Q: The target is a ribosomal L7Ae/L30e/S12e/Gadd45 family protein from the DPANN group, possibly one domain of it: MSVEDLKKIINENIIIGTDRVIKGLKNNKIKKVFLASNCKKQTKEDILHYAKLGKIQVVELNIPNEEVGIVCKKPFSISVIGY

The starting design is a 77-residue minibinder: NEKKKKRKRRKKEEIKRKFREYVKHHSAPSPFAMVRSFMRAIGPDDEDADLFEDEDIEEMEAIAEEARREQKKKQNQ

Structure prediction before any mutation:
Amino acid sequence: MSVEDLKKIINENIIIGTDRVIKGLKNNKIKKVFLASNCKKQTKEDILHYAKLGKIQVVELNIPNEEVGIVCKKPFSISVIGY
Amino acid sequence: NEKKKKRKRRKKEEIKRKFREYVKHHSAPSPFAMVRSFMRAIGPDDEDADLFEDEDIEEMEAIAEEARREQKKKQNQ
């Protein structure tokens, strides 16, 4: 279910990477965040903090960051995605 | 932020240098597959996803495609 939601948006202007997503959350540029199942604890806590301030939904995927990269058609692992 | 930006640029340049050497000794079915195999072999942390822009990936794929074409020319000669 959650991975299918990600697949629907990969062809749009998604934001990839922890630093970029946090910046986008601070600037109110992000509608939704996806986290890989093996996202580091500190990274997840930081994302949840800024998402809560902006009332942004955070979806925790059941696939690891390597598989998230594959879904997004990127040749690297991805822990954090913003839309 | 200036120090973080400079550090990211240096790391990116080093990774691209390593990739140019990597393509000389490896083959893959596509430029994308070459980049992916390189990323897996180097094993950068997932936090490195912020490091690469689409333009960087396109450059690396172009490097891989050029290397593949060079190999084909040598085989046909």
């Amino acid at each position: 279910m959650s991975v299918e939601d990600l697949k629907k948006i990969i062809n749009e202007n998604i934001i990839i990477g922890t630093d970029r997503v946090i910046k986008g959350l601070k600037n109110n540029k992000i509608k939704k965040v996806f986290l890989a199942s093996n996202c580091k604890k500190q990274t997840k806590e930081d994302i949840l903090h800024y998402a809560k301030l902006g009332k942004i939904q955070v979806v925790e995927l059941n696939i690891p960051n390597e598989e998230v990269g594959i879904v997004c058609k990127k040749p690297f692992s991805i822990s954090v995605i913003g839309y | 932020n200036e120090k973080k930006k400079k550090r990211k640029r240096r790391k990116k340049e080093e990774i691209k240098r390593k990739f140019r050497e990597y393509v000389k000794h490896h083959s893959a079915p596509s430029p994308f597959a070459m980049v992916r195999s390189f990323m897996r072999a180097i094993g950068p942390d997932d936090e490195d996803a912020d490091l690469f822009e689409d333009e960087d990936i396109e450059e690396m794929e172009a490097i891989a495609e050029e290397a593949r074409r060079e190999q084909k020319k040598k085989q046909n000669q």

How does it sit on the target?

A: All structures and binding outcomes here are computed predictions, not experimental measurements. Binder helix 2 lays F32, V35 and R36 against target loop residue P75, with F32 also covering target K73 and K74. In binder helix 3, A49 rests on target F76, D46 hydrogen-bonds to target N65 and S79, and D50 to the backbone of target T18 and D19. From helix 4, binder I57 touches target P75 and F76. Salt bridges join binder K4 and K8 to target D19, binder E53 to target R20, and binder D54 to target K74.

Q: Taking this as the reference until a mutant outranks it, what does F32Y+E47D+F52D do?

A: Predicted binding is greatly reduced. No reliable pose emerges, so the cause is uncertain. The mutations add a hydroxyl to the ring lying on target K73 to P75, shorten the side chain bonded to target T43, and replace an aromatic loop residue with an acid.

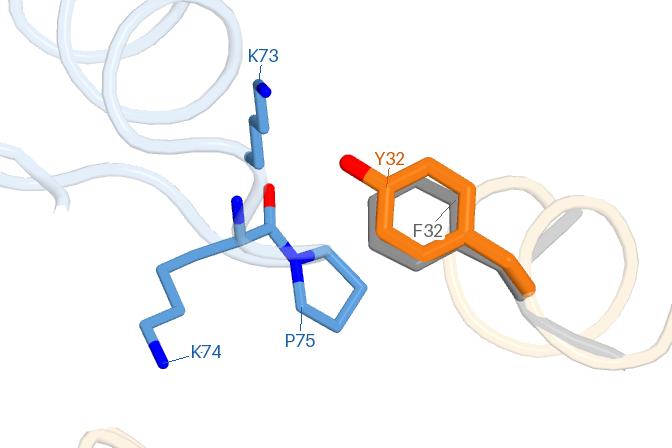
F32Y overlaid on the earlier pose, with the old side chain gray, the new one orange, and target K73, K74 and P75 blue. Only one of the repeated predictions is pictured each time, with dashes for its possible hydrogen bonds; the discussion ignores those that don't recur across predictions.

Q: What about D46M+L51E?

A: Predicted binding is essentially unchanged. Methionine trades the hydrogen bonds to target N65 and S79 for packing against target S77, which may compensate. Binder L51 only grazes target R20, so there is little contact to lose.

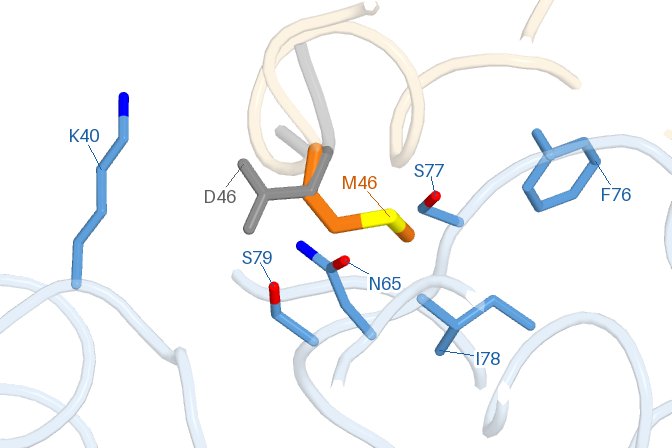
D46M near target N65, S77 and S79.

Q: And F52V?

A: It ranks about level. Valine leans on target F76 and loses the backbone hydrogen bond to target R20, but binder A49 gains one, perhaps evening the exchange.

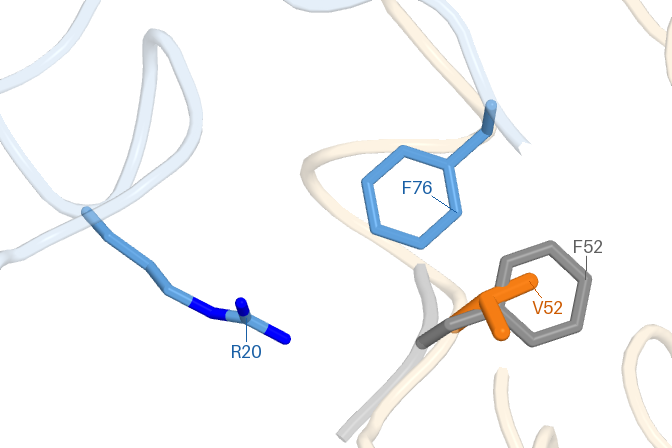
F52V beside target R20 and F76.

Q: How does A49Y+I57Y fare?

A: It ranks far lower, with no dependable pose. Both original residues sit against target F76, so bulky tyrosines may crowd that patch, though neither mutation is isolated.

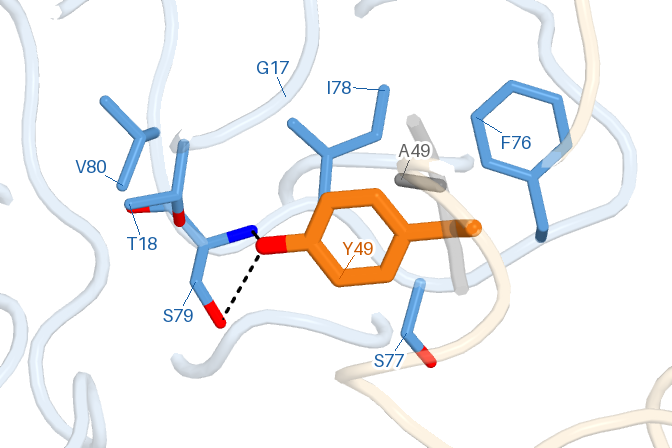
A49Y near target G17, T18 and F76.

Q: What happens with P31A+E47D+A49V?

A: It is computed to be neutral. Valine keeps alanine's contact with target F76, suggesting room for modest growth. The shorter binder D47 loses the hydrogen bond to target T43, and binder position 31 makes no lasting contact either way.

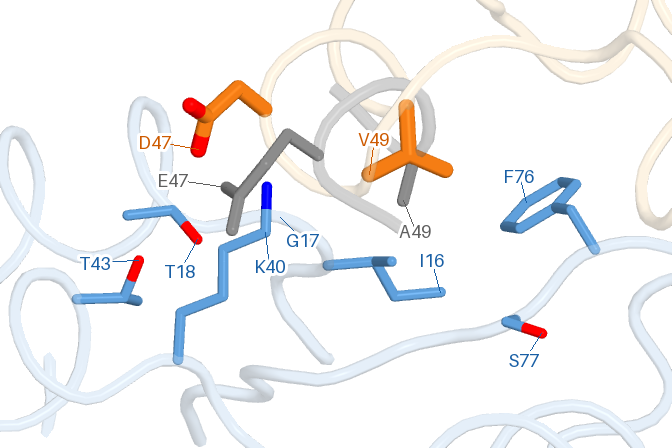
A49V and E47D with target T18, T43 and F76.

Q: And M39R+D54I?

A: This is computed to be strongly unfavorable, and the binder cannot be placed reliably. Arginine brings charge where methionine brushes the nonpolar target P75, while isoleucine cannot form the salt bridge to target K74. Either could be responsible.

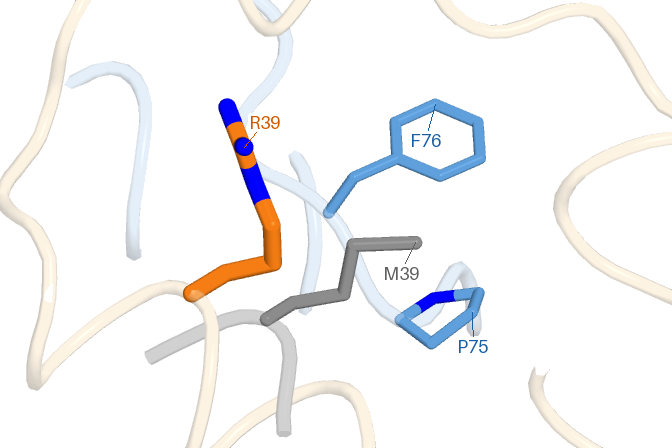
M39R beside target P75 and F76.

Q: What does K4Y+D50H do?

A: The ranking hardly moves. Tyrosine replaces a salt bridge to target D19 with a hydrogen bond. Histidine bonds to the target backbone at S77 instead of T18 and D19, and lies against target I16, G17 and F76. This, with less repulsion from target D19, may offset losing binder K8's salt bridge and binder F52's backbone bond.

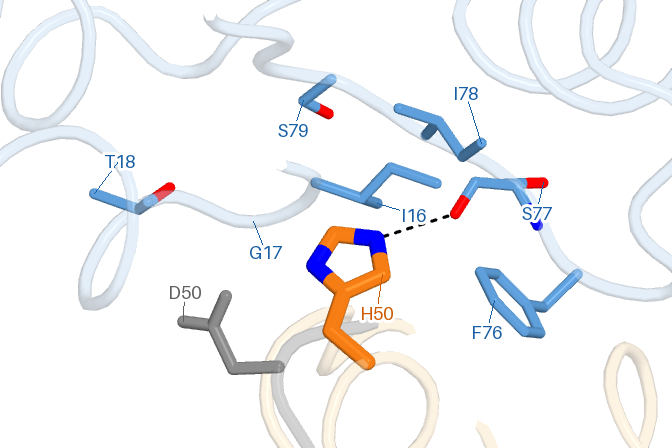
D50H among target I16, G17, F76 and S77.

Q: How about D50Y+D54V?

A: Predicted binding is reduced, and the pose is uncertain. The mutant removes both the carboxylate holding the backbone of target T18 and D19 and the one paired with target K74. Since binder position 50 tolerates some replacements, the missing salt bridge is a plausible cause, as is tyrosine's bulk.

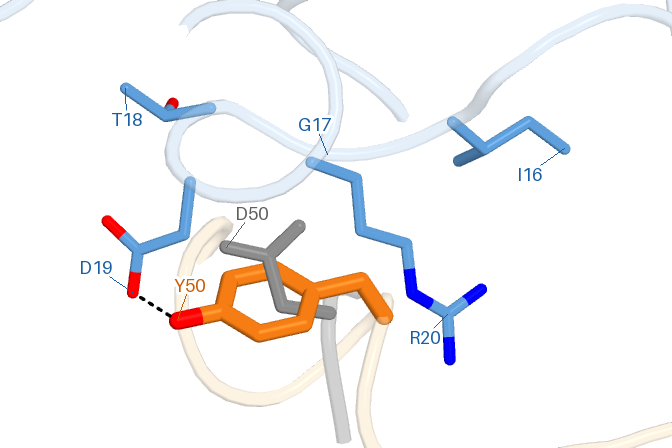
D50Y beside target I16 through R20.

Q: And F32Q+D50H?

A: It ranks lower, without a trustworthy pose. D50H is tolerated alongside K4Y, so suspicion falls on polar glutamine, which probably cannot match phenylalanine's broad contact with target K73, K74 and P75.

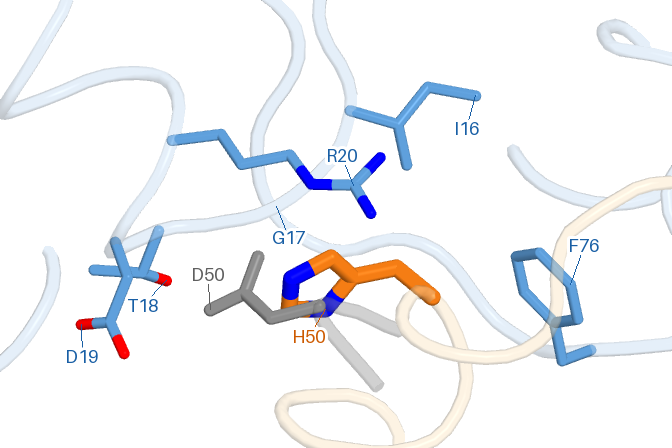
D50H near target T18, D19, R20 and F76.

Q: What comes of R40K+D50A+L51P?

A: Predicted binding stays about the same. Lysine gains a salt bridge to target E66, while proline, like leucine, only skims target R20. Alanine touches target I16 and sheds both aspartate's hydrogen bonds and its repulsion from target D19. The gains may balance the losses, which include binder F52's backbone bond.

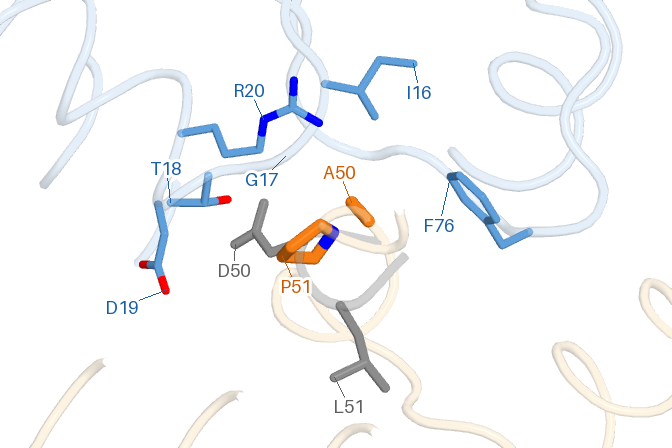
D50A and L51P with target I16, D19 and R20.

Q: How does D48L+F52L+I63V compare?

A: It ranks far higher and becomes the reference. Binder L52 settles against target F76 while keeping its backbone bond to target R20. Binder L48 lightly touches that same ring, replacing an acid with no stable contact, and V63 stays off the interface. Binder A49 and D50 gain hydrogen bonds to target R20, although binder K8 loses its salt bridge. More hydrophobic surroundings for target F76 may explain the result, but no mutation can be credited individually.

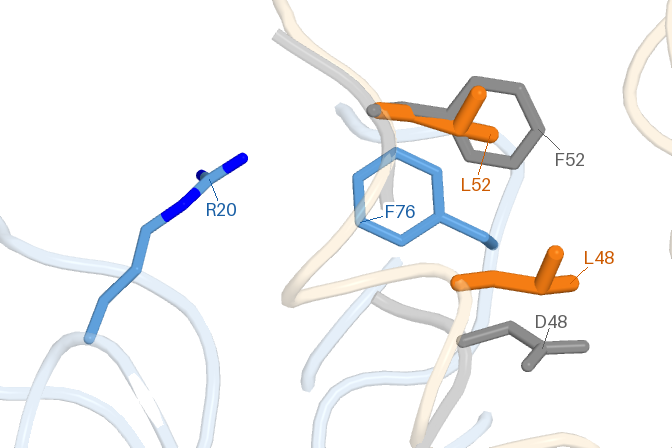
F52L and D48L with target R20 and F76.

Q: What does L48F do from there?

A: It ranks about the same, so leucine stays. The ring contacts target F76 more fully, but extra bulk here apparently adds little.

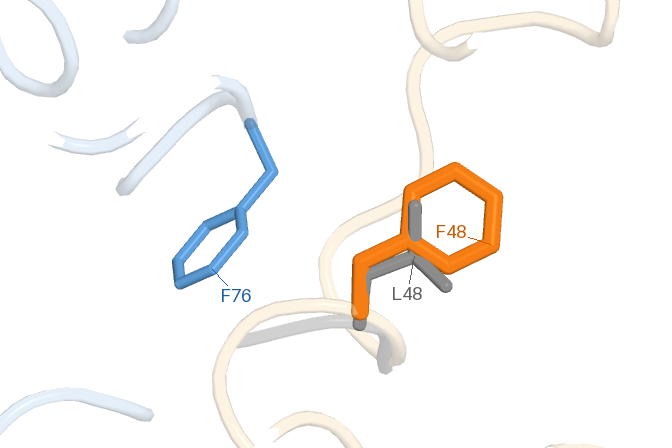
L48F beside target F76.

Q: And D46N?

A: It is computed to be unfavorable. Asparagine loses the hydrogen bond to target S79, although binder L48 gains packing on target F76. The charged aspartate may be the better acceptor, and unlike methionine in the earlier background, asparagine finds no substitute contact.

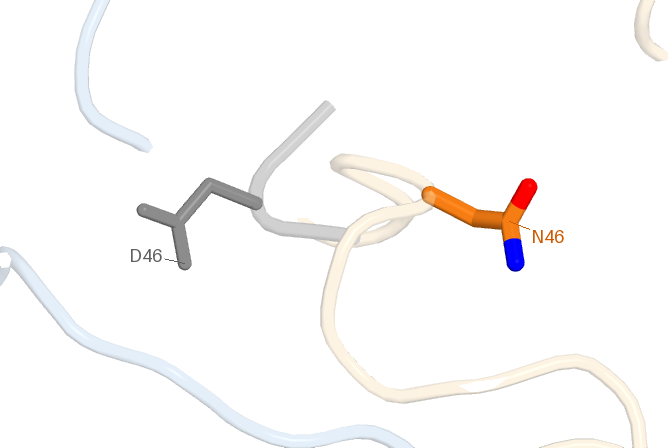
D46N with the old binder overlaid on the new pose and no target residue close enough to draw.

Q: What about E14R+S27G?

A: Predicted binding is improved, making this the reference. Neither binder position, 14 in helix 1 or 27 in a loop, holds a target contact before or after. Binder K8 regains its salt bridge to target D19, but the contacts do not otherwise explain the result.

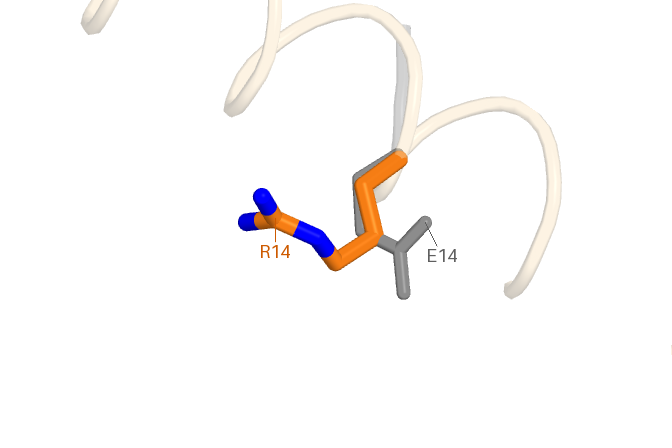
E14R, with no target residue close enough to draw.

Q: How does D46L+L52W+E53D fare?

A: Predicted binding is sharply reduced. Leucine loses the hydrogen bond to target S79, tryptophan gives up the packing on target F76 and backbone bond to target R20, and the shorter D53 loses its salt bridge to that arginine. Binder D50 also releases target R20, and binder M39 loses its packing on target P75. The collapse of bonding around the arginine probably contributes.

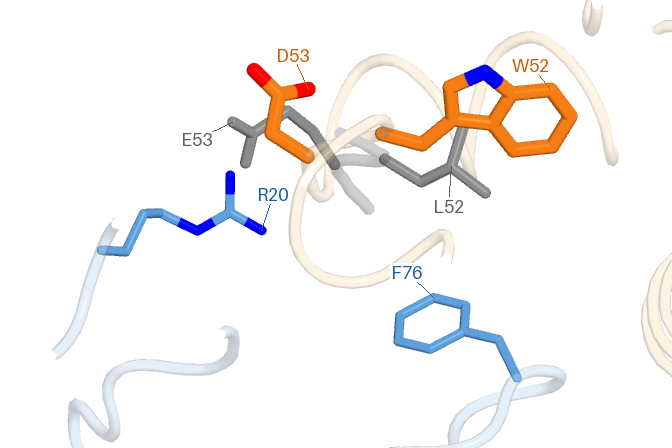
L52W and E53D with target R20 and F76.

Q: And L52Y+D54A?

A: This mutant ranks lower. Tyrosine preserves leucine's contacts with target R20 and F76, whereas alanine loses the salt bridge to target K74. That makes D54A the likelier cause, though tyrosine's hydroxyl could also carry a cost.

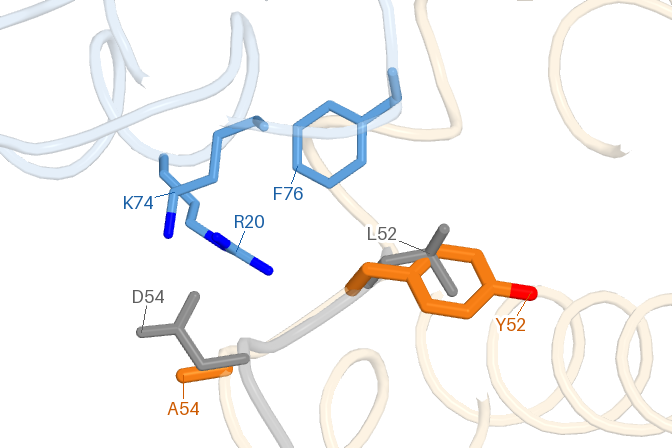
L52Y and D54A with target R20, K74 and F76.

Q: What does L52F do?

A: It is computed to be favorable and becomes the reference. Phenylalanine, the starting residue, keeps the backbone bond to target R20 and the packing on target F76, where an aromatic ring may fit better. This suggests that the earlier large gain owes more to D48L or I63V than to F52L.

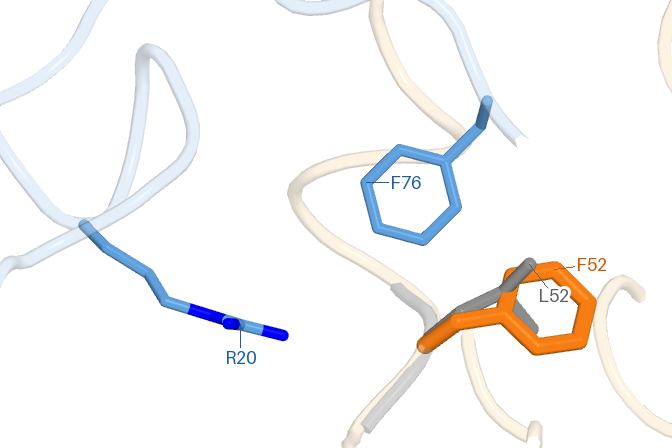
L52F beside target R20 and F76.

Q: Which design ranks highest overall?

A: The one carrying E14R+S27G+D48L+I63V, which ranks far above the start and has a confidently predicted interface: NEKKKKRKRRKKERIKRKFREYVKHHGAPSPFAMVRSFMRAIGPDDELADLFEDEDIEEMEAVAEEARREQKKKQNQ

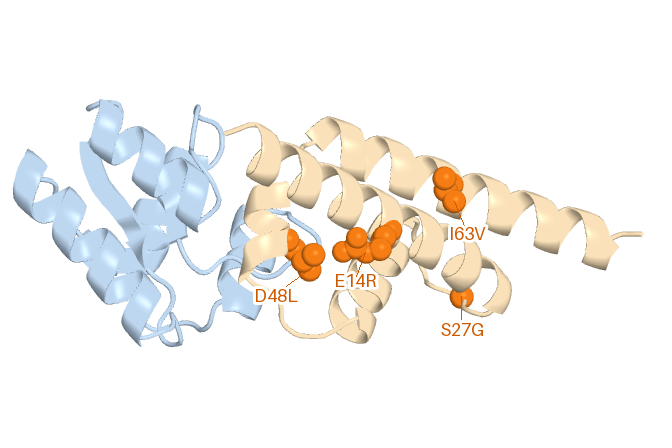
The final complex, with the target pale blue, the binder pale orange, and side chains that differ from the start as orange spheres.

Q: What does this target want from a binder?

A: The predictions favor hydrophobic cover over target P75 and F76. Binder F32, V35, M39 and I57 surround the proline, while L48, A49, F52 and I57 meet the phenylalanine. The preferred binder side chains are phenylalanine at 32 and 52, leucine or phenylalanine at 48, and something small at 49.

Around that patch, they favor binder acids: D54 for target K74, E53 for target R20, and D46 for target S79. Backbone hydrogen bonds from binder 50 and 52 also hold target R20, although the side chain at 50 can vary. R14 and G27 are favored as a pair, for unclear reasons.

The predictions disfavor asparagine at binder 46. Less certainly, because these mutations come in combinations, they argue against polar groups at binder 32, charge at 39, tyrosines at 49 and 57, aspartate or tryptophan at 52, and removing the acid at 54.